# A minibinder on a bacterial ASCH domain

The starting design was a 68-residue minibinder with a helical body and a long acidic tail, set against a bacterial ASCH domain-containing protein.

Target: MTACGWRALSIIQPWTWCIAHGFKTVENRNWKPGNPGLRFRGDVLLHAGQKFDRDDYDWIAETFPNIPLPLPHEFERGGIIGRARIVDVVREMDSPWFFGPIGLVMADASPLPFQPCKGALGFFNPGEAARPFASPIPAHLAQGRLL

Starting design: MKFNRYQLRYIRFLARNGREEVLQRLLDLMRENPGGSHYLLMKEAGFDFADLDDEPDDDFADDDDEDY

Co-folded model of the target and the binder:
Amino acid sequence: MTACGWRALSIIQPWTWCIAHGFKTVENRNWKPGNPGLRFRGDVLLHAGQKFDRDDYDWIAETFPNIPLPLPHEFERGGIIGRARIVDVVREMDSPWFFGPIGLVMADASPLPFQPCKGALGFFNPGEAARPFASPIPAHLAQGRLL
Amino acid sequence: MKFNRYQLRYIRFLARNGREEVLQRLLDLMRENPGGSHYLLMKEAGFDFADLDDEPDDDFADDDDEDY
């Protein structure tokens, strides 16, 4: 299996870290029904963008005091920091992490060694940045339809 | 009260569209239910999620790709 079947999703820190470490099981988007990303299911690399939102960090720390958040300067940015599997897309979910209107439901999240990578809108092909990460699921099973 | 980026988007939307009663109700509910499910508080405040159907898709990638 080659890494060319991987898709990645860019998420703003510290939300990316919360997903990669299994605390946050949903990614919030306002995608409209025609967005082909709504059909994607399977393995995804979690890409941390360049931006870190300190107000989001403070909100998370106050709301979930038991999460062992890194210090603000320790968050990795501008690269892949984890992986997960998108198992569902929902319009409602009973979770303090769900703000909607659309939730990409994440399972099997785990952190990965940092790999620098430029982000992109929607699901994107990370190219060479995915090479260090062999997928445990064959690429054809991890490949979603973006139609 | 501190708001995260998702809560701020709804608050700004309600203010921009003159939905002051819904906005005030939402803020009261958030104050009364710290850590509560924001989605459920939005519904209880009377927010109609169909109102977002005309808003553009919202994706973030990197700092140099600022779509809002």
């Amino acid at each position: 299996m080659t890494a060319c079947g991987w898709r990645a999703l860019s998420i703003i820190q510290p939300w990316t870290w919360c997903i990669a470490h299994g605390f946050k099981t949903v990614e919030n988007r306002n995608w409209k029904p025609g967005n082909p990303g709504l059909r994607f299911r399977g393995d995804v690399l979690l890409h941390a963008g360049q931006k870190f939102d300190r107000d989001d960090y403070d909100w998370i720390a106050e709301t979930f005091p038991n999460i062992p958040l890194p210090l603000p300067h320790e968050f990795e940015r501008g690269g892949i920091i984890g992986r997960a599997r998108i198992v569902d897309v929902v319009r409602e979910m009973d979770s303090p992490w769900f703000f909607g209107p659309i939730g990409l439901v994440m399972a099997d999240a785990s952190p990965l060694p940092f790999q620098p990578c430029k982000g992109a809108l929607g699901f994107f092909n990370p190219g060479e940045a995915a090479r260090p990460f062999a997928s445990p699921i064959p690429a054809h099973l991890a490949q979603g339809r973006l139609l | 009260m501190k708001f995260n980026r998702y809560q701020l988007r709804y608050i700004r939307f309600l203010a921009r569209n003159g939905r002051e009663e819904v906005l005030q109700r939402l803020l009261d509910l958030m104050r009364e239910n710290p850590g509560g499910s924001h989605y459920l508080l939005m519904k209880e405040a009377g927010f109609d999620f169909a109102d977002l159907d005309d808003e553009p898709d919202d994706d973030f990638a990197d700092d140099d790709d600022e779509d809002y």

All structures and changes in binding described here were predicted, not measured.

The binder's first helix and the loop before it lay against target Trp15, Trp59 and Phe99, with salt bridges to nearby aspartates. Its third helix reached target Glu92, Phe98 and Phe99, and its tail followed the target from Arg29 to Asn35. Each new design was made from the best so far, called the reference, and compared with it. Mutations always refer to the binder.

## The tail and the helical face

Y39A, D58F and D59S together left predicted binding about unchanged. Binder Ala39 kept target Phe98 but lost Glu92, while the tail gave up hydrogen bonds to target Asn30 and Trp31 and a salt bridge to Arg29. The pose shifted, and the contacts do not explain why these losses cost so little.

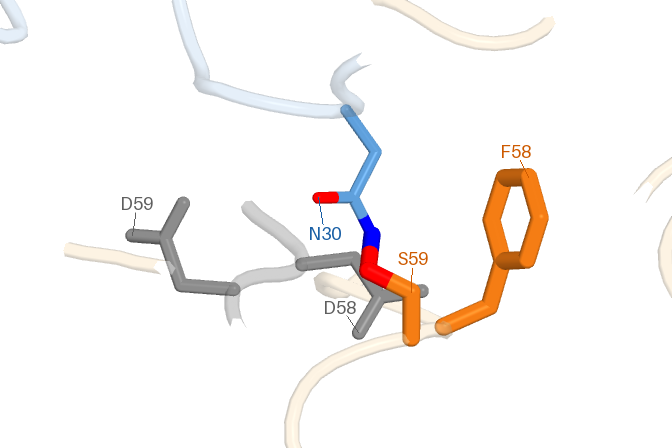
D59S and D58F near target Asn30, with the old binder laid onto the new pose, old side chains gray, new ones orange and target residues blue. The close-ups each come from a single predicted structure, whose polar contacts are dashed; the discussion ignores those that don't recur across predictions.

The calculation was also indifferent to Y6H with F60H. Binder His6 still rested on target Trp15, Asn28 and Phe99, and His60 on target Ile12, so smaller rings apparently sufficed. The starting design remained the reference.

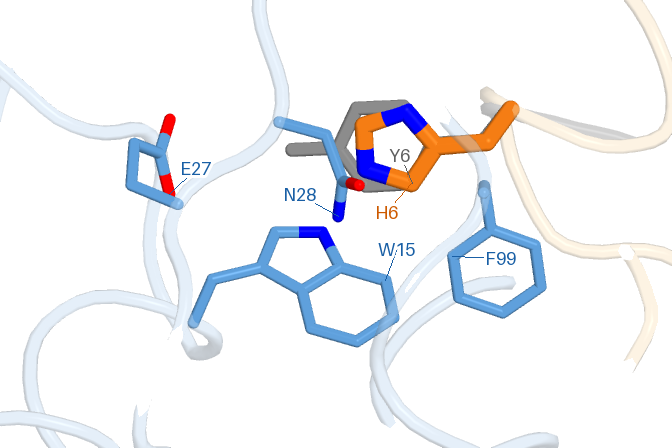
Y6H with target Trp15, Glu27, Asn28 and Phe99.

K2R with H38F was predicted to boost binding, and became the reference. Binder Arg2 kept the lysine's salt bridge to target Asp58, added another to Glu62 and leaned on Trp59. Phe38, in the third helix, offered target Phe99 a less polar partner than histidine. Either mutation could have supplied the gain.

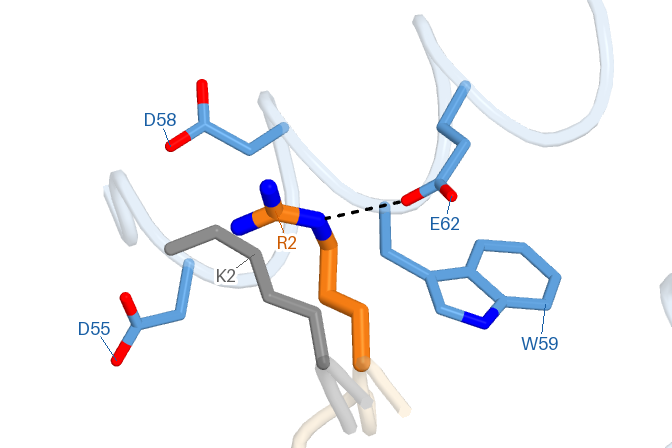
K2R with target Asp55, Asp58, Trp59 and Glu62.

The design with K43R, D58E and D64W made no clear difference to the prediction and was set aside. Binder Arg43 lost the salt bridge to target Glu92, and Glu58 still hydrogen-bonded to target Asn30. In the tail, Trp64 left target Lys51 for Ser10, Ala120 and Leu121. Gains and losses may have cancelled.

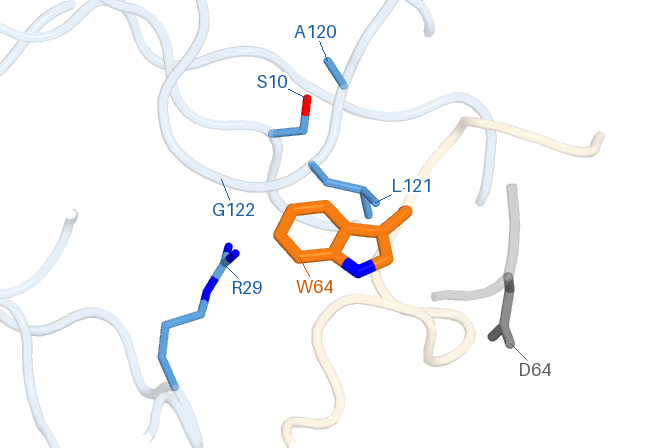
D64W with target Ser10, Arg29, Ala120, Leu121 and Gly122, the old binder laid onto the new pose.

## Around the target's Phe99 loop

L8K, Y10F and F49Y were jointly favored by the calculation and passed into the reference. Binder Lys8 formed a salt bridge with target Asp55, where leucine had made no steady contact. Phe10 surrendered its hydrogen bonds to the target backbone but covered Phe99, Gly100 and Pro101. From the fourth helix, Tyr49 now hydrogen-bonded to the backbone of target Phe99. The loop thus kept a hydroxyl partner while gaining nonpolar cover, though no mutation was tested alone.

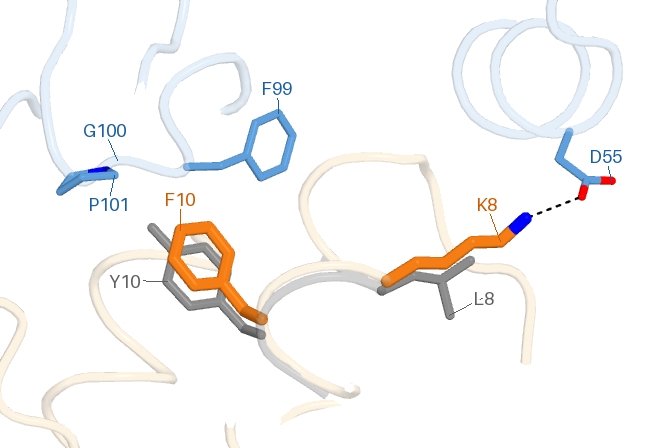
Y10F and L8K with target Asp55, Phe99, Gly100 and Pro101.

The combination of R31E, S37N and Y39S was predicted to diminish binding. Binder position 31 had no steady target contact either way, and Asn37 gained a hydrogen bond to target Asp94. Ser39, however, kept only target Phe98, losing the tyrosine's contact with Glu92 and its hydrogen bond to the Arg91 backbone.

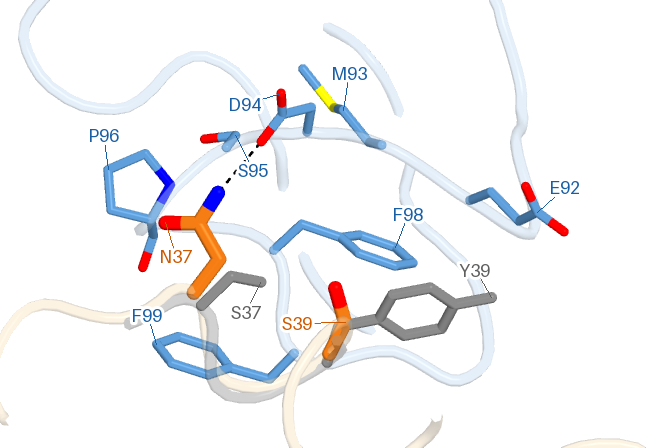
Y39S and S37N with target Glu92 to Pro96, Phe98 and Phe99.

Paired instead with D54Q, S37N was neutral in the calculation and was not kept. Binder Asn37 only grazed the target around Asp94, and position 54 remained without a steady partner. This made S37N an unlikely cause of the previous loss.

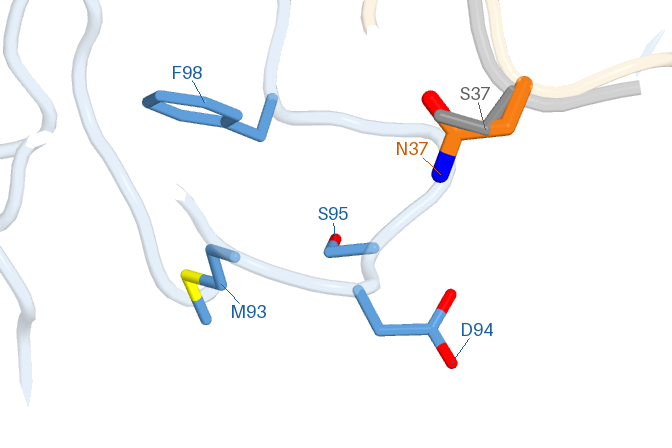
S37N with target Met93, Asp94, Ser95 and Phe98.

## The N-terminal loop and the tail

R2M, N4Q and D65S were strongly disfavored by the calculation. Binder Met2 still touched target Asp58 and Trp59 but could form no salt bridges. The longer Gln4 kept target Trp15, Trp59 and Phe99 and added Asp56, while neighboring binder Gln7 lost its packing on Phe99. Ser65 moved from target Lys51 to Leu121. The damage could not be assigned to one mutation.

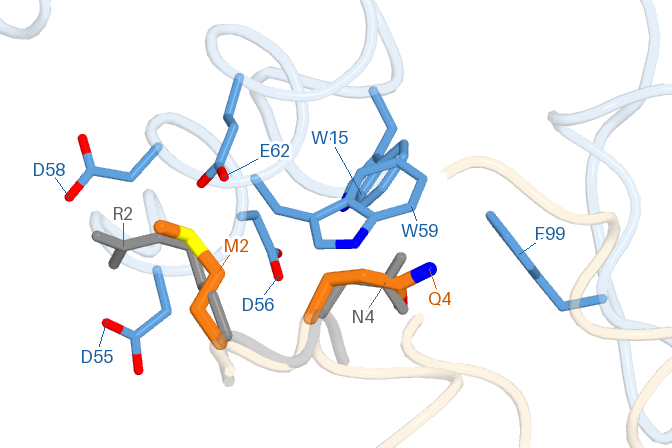
R2M and N4Q with target Trp15, Asp55, Asp56, Asp58, Trp59, Glu62 and Phe99.

With N4S, F10Y and E55F, predicted binding fell sharply and the pose shifted. The short Ser4 no longer reached target Phe99. Binder Tyr10 regained its hydrogen bonds to the target backbone at the expense of packing on Gly100 and Pro101, and Phe55 lost the backbone hydrogen bond to target Lys32.

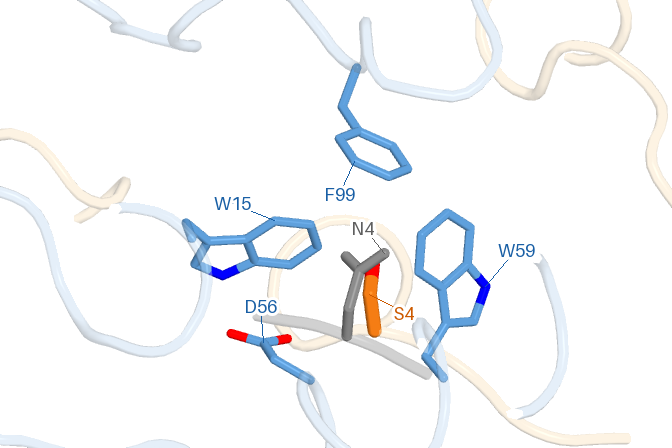
N4S with target Trp15, Asp56, Trp59 and Phe99.

A design carrying F60L, D62N and D65E was disfavored. In the reference, binder Phe60 had come to lie across target Asn28, Arg29 and Asn30, whereas leucine touched only Asn30. Asn62 removed a like-charge approach to target Asp53, and Glu65 traded target Lys51 for Leu121. Any electrostatic relief was apparently outweighed.

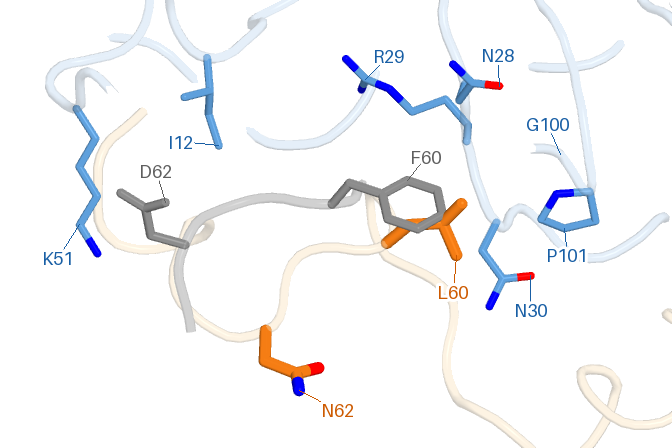
F60L and D62N with target Ile12, Asn28, Arg29, Asn30, Lys51, Gly100 and Pro101.

F3K, D58P and E66D had no appreciable effect on predicted binding, and the reference stood. Binder positions 3 and 66 only brushed the target before and after. Pro58, which lacks an amide hydrogen, lost the backbone pairing with target Asn30. The pose shifted and binder Arg2 let go of target Glu62, suggesting that neither link was indispensable.

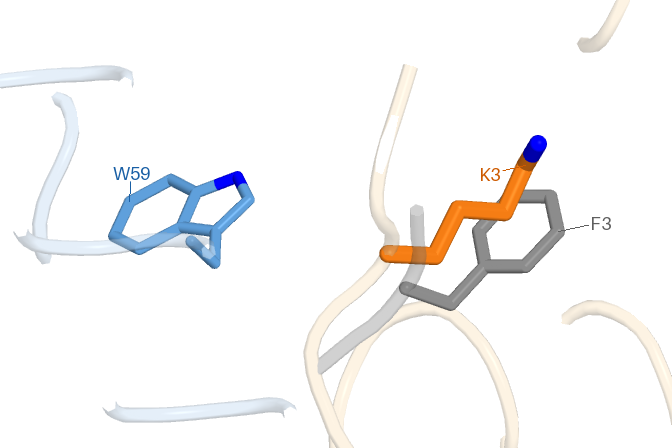
F3K beside target Trp59.

N4S and E55F, this time with Y49F, were predicted to diminish binding greatly. Binder Ser4 again fell short of target Phe99, and Phe55 exchanged its hydrogen bond to target Lys32 for packing on Asn30. Without its hydroxyl, Phe49 made no steady target contact, and binder Phe10 also slipped off Phe99. That target ring had lost much of its support.

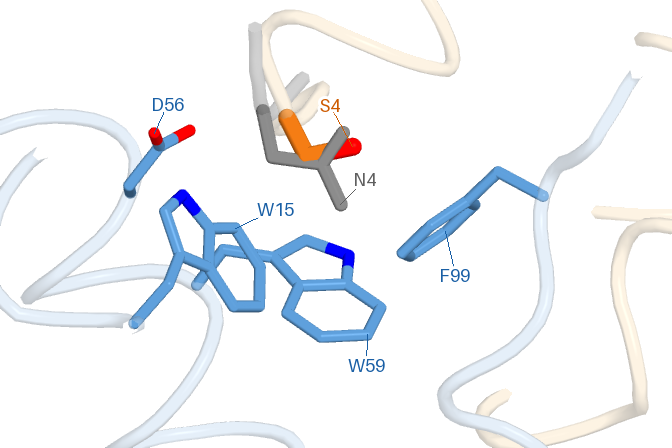
N4S with target Trp15, Asp56, Trp59 and Phe99.

The calculation disfavored F60H with D62S. Binder His60 found no steady partner, while Ser62 escaped the charge of target Asp53 and just skimmed Ile12. Histidine had been tolerated earlier, when Phe60 touched only Ile12, so the phenyl ring probably mattered more once it lay against target Asn28 to Asn30.

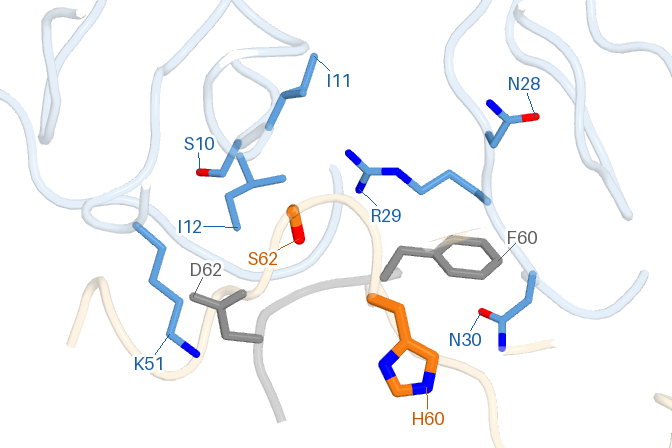
F60H and D62S with target Ser10 to Ile12, Asn28 to Asn30 and Lys51.

## The target's Arg91 to Pro101 and Asn28 to Lys32 segments

Predicted binding declined with Y39I and L52M. Binder Ile39 retained target Phe98 but reached neither Arg91 nor Glu92. Met52 stayed on target Pro101 and touched Asn30, but lost its backbone hydrogen bond to Lys32. Binder Asp59 also came away from target Trp31, so the loss may have been spread over both segments.

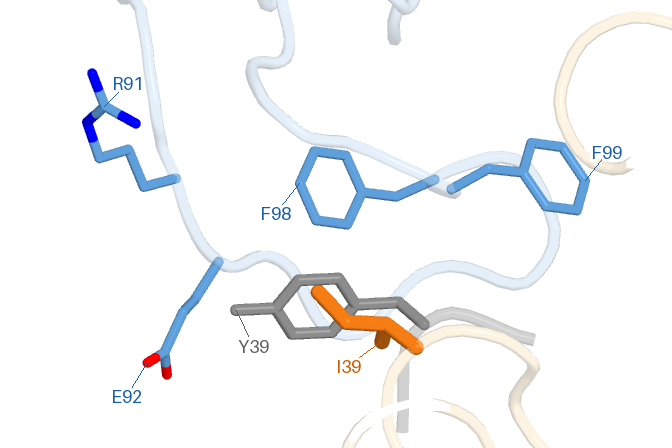
Y39I with target Arg91, Glu92, Phe98 and Phe99.

E55D with F60E was disfavored as well. Binder Asp55 preserved the backbone hydrogen bond to target Lys32. Glu60 gained a salt bridge to target Arg29 but gave up the ring's packing, and neighboring tail contacts loosened. An exposed ion pair, competing with water, seemed a poor replacement for that broad surface.

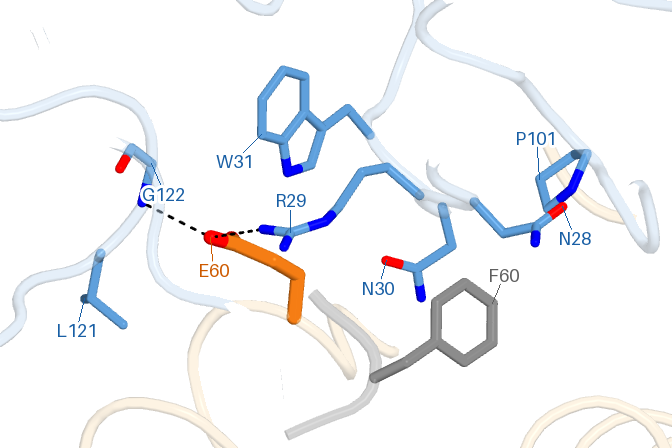
F60E with target Asn28 to Trp31, Pro101, Leu121 and Gly122.

F10L and Y39K brought a large predicted loss of binding. Binder Lys39 kept the tyrosine's partners and added a salt bridge to target Glu92 and a hydrogen bond to the Pro101 backbone. Leu10, by contrast, scarcely reached target Phe99. The missing ring at position 10 was the likelier cause, although it was not isolated.

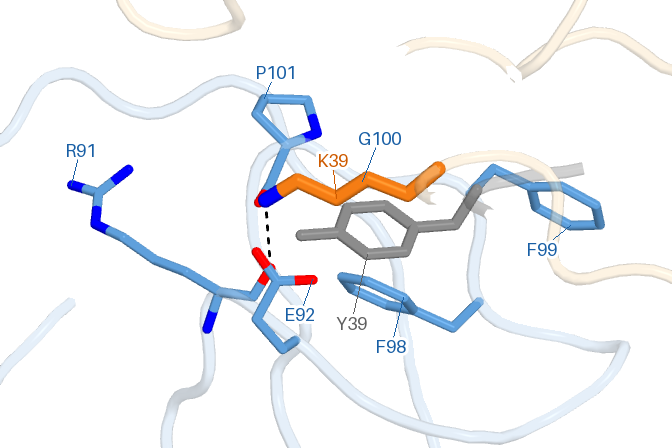
Y39K with target Arg91, Glu92 and Phe98 to Pro101.

## The binder's two ends

The calculation strongly disfavored N4F with E55Y. Binder Tyr55 kept the backbone hydrogen bond to target Lys32, and Phe4 kept all the asparagine's partners while adding target Asp56. Yet binder Arg5, Tyr6 and Gln7 lost packing on target Asp56, Trp15 and Phe99, respectively. The bulky ring may have crowded the first helix.

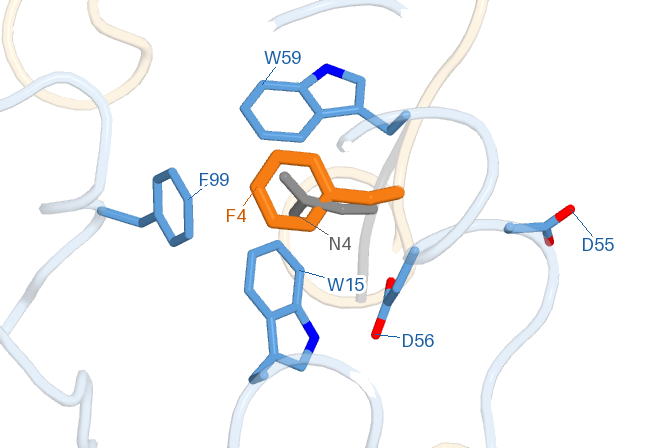
N4F with target Trp15, Asp55, Asp56, Trp59 and Phe99.

R2A, F10Q and L52K were together predicted to diminish binding markedly. Binder Ala2 lost the salt bridges to target Asp58 and Glu62, and Gln10 held no steady contact. Lys52 kept its backbone hydrogen bond to target Lys32 but left Pro101. The target's Phe99 loop was thereby stripped of nonpolar cover from both positions.

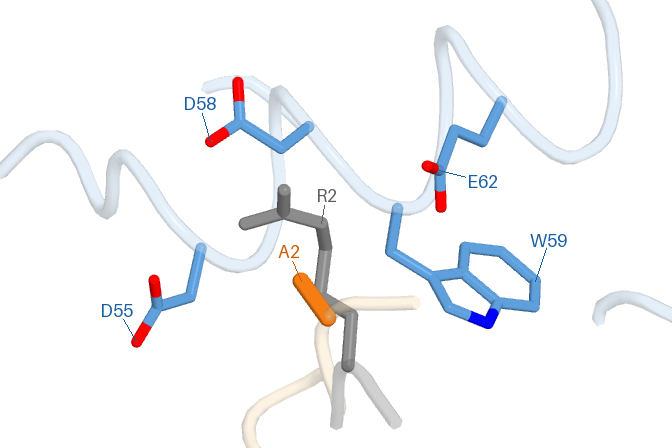
R2A with target Asp55, Asp58, Trp59 and Glu62.

For R2E, D62T and Y68I, predicted binding stayed about level, and the reference was retained. Binder Glu2 lost the salt bridges and sat near the like-charged target Asp55, while Thr62 relieved a similar approach to target Asp53. Ile68 kept target Gly119 and Leu121 and added Ala120, but lost the tyrosine's other contacts. The contacts do not account for this tolerance, which cautions against blaming earlier losses on position 2.

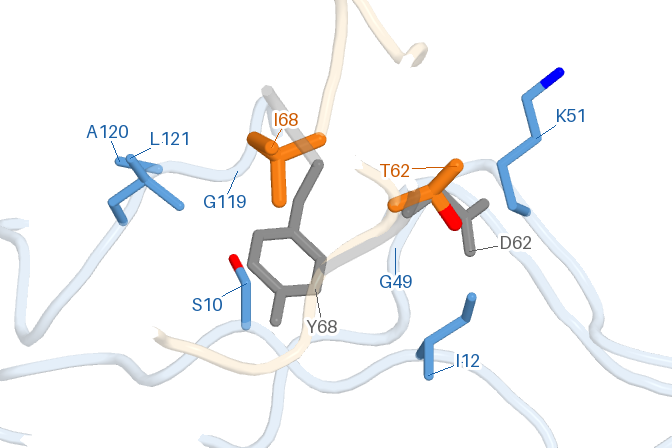
Y68I and D62T with target Ser10, Ile12, Gly49, Lys51 and Gly119 to Leu121.

## The whole interface

The best design carried K2R, L8K, Y10F, H38F and F49Y. It was predicted to bind far better than the starting design, with a confidently modelled interface.

Final design: MRFNRYQKRFIRFLARNGREEVLQRLLDLMRENPGGSFYLLMKEAGFDYADLDDEPDDDFADDDDEDY

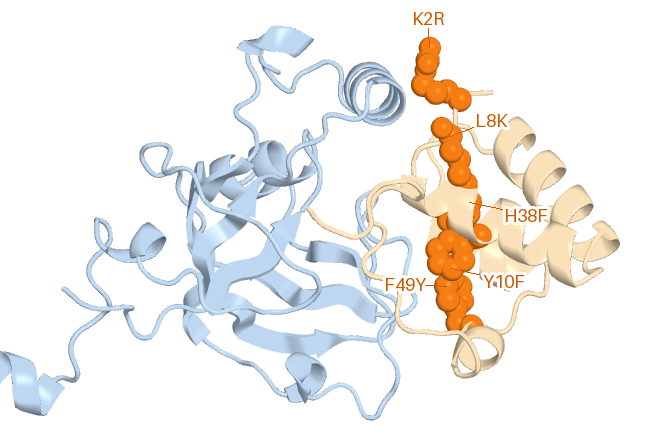
The final complex, with the target pale blue, the binder pale orange and side chains that differ from the start as orange spheres.

Although mutations were always tested in groups, the predictions favored aromatic cover for target Phe99 to Pro101, from binder Phe10, Phe38 and Tyr49, with the last also hydrogen-bonding to the backbone. They favored a compact asparagine at binder position 4, among target Trp15, Trp59 and Phe99. Every design that replaced it fared far worse, though most also changed position 55. Binder Arg2, Arg5 and Lys8 complemented the target's acidic patch from Asp53 to Glu62, but Arg2 appeared replaceable.

In the improved binder, the predictions also preferred Tyr39 against target Arg91, Glu92 and Phe98, and Phe60 along target Asn28 to Asn30. They argued against nonaromatic residues at binder position 10, against trading the ring at 60 for a smaller or charged group and, less separably, against aromatic residues at 55.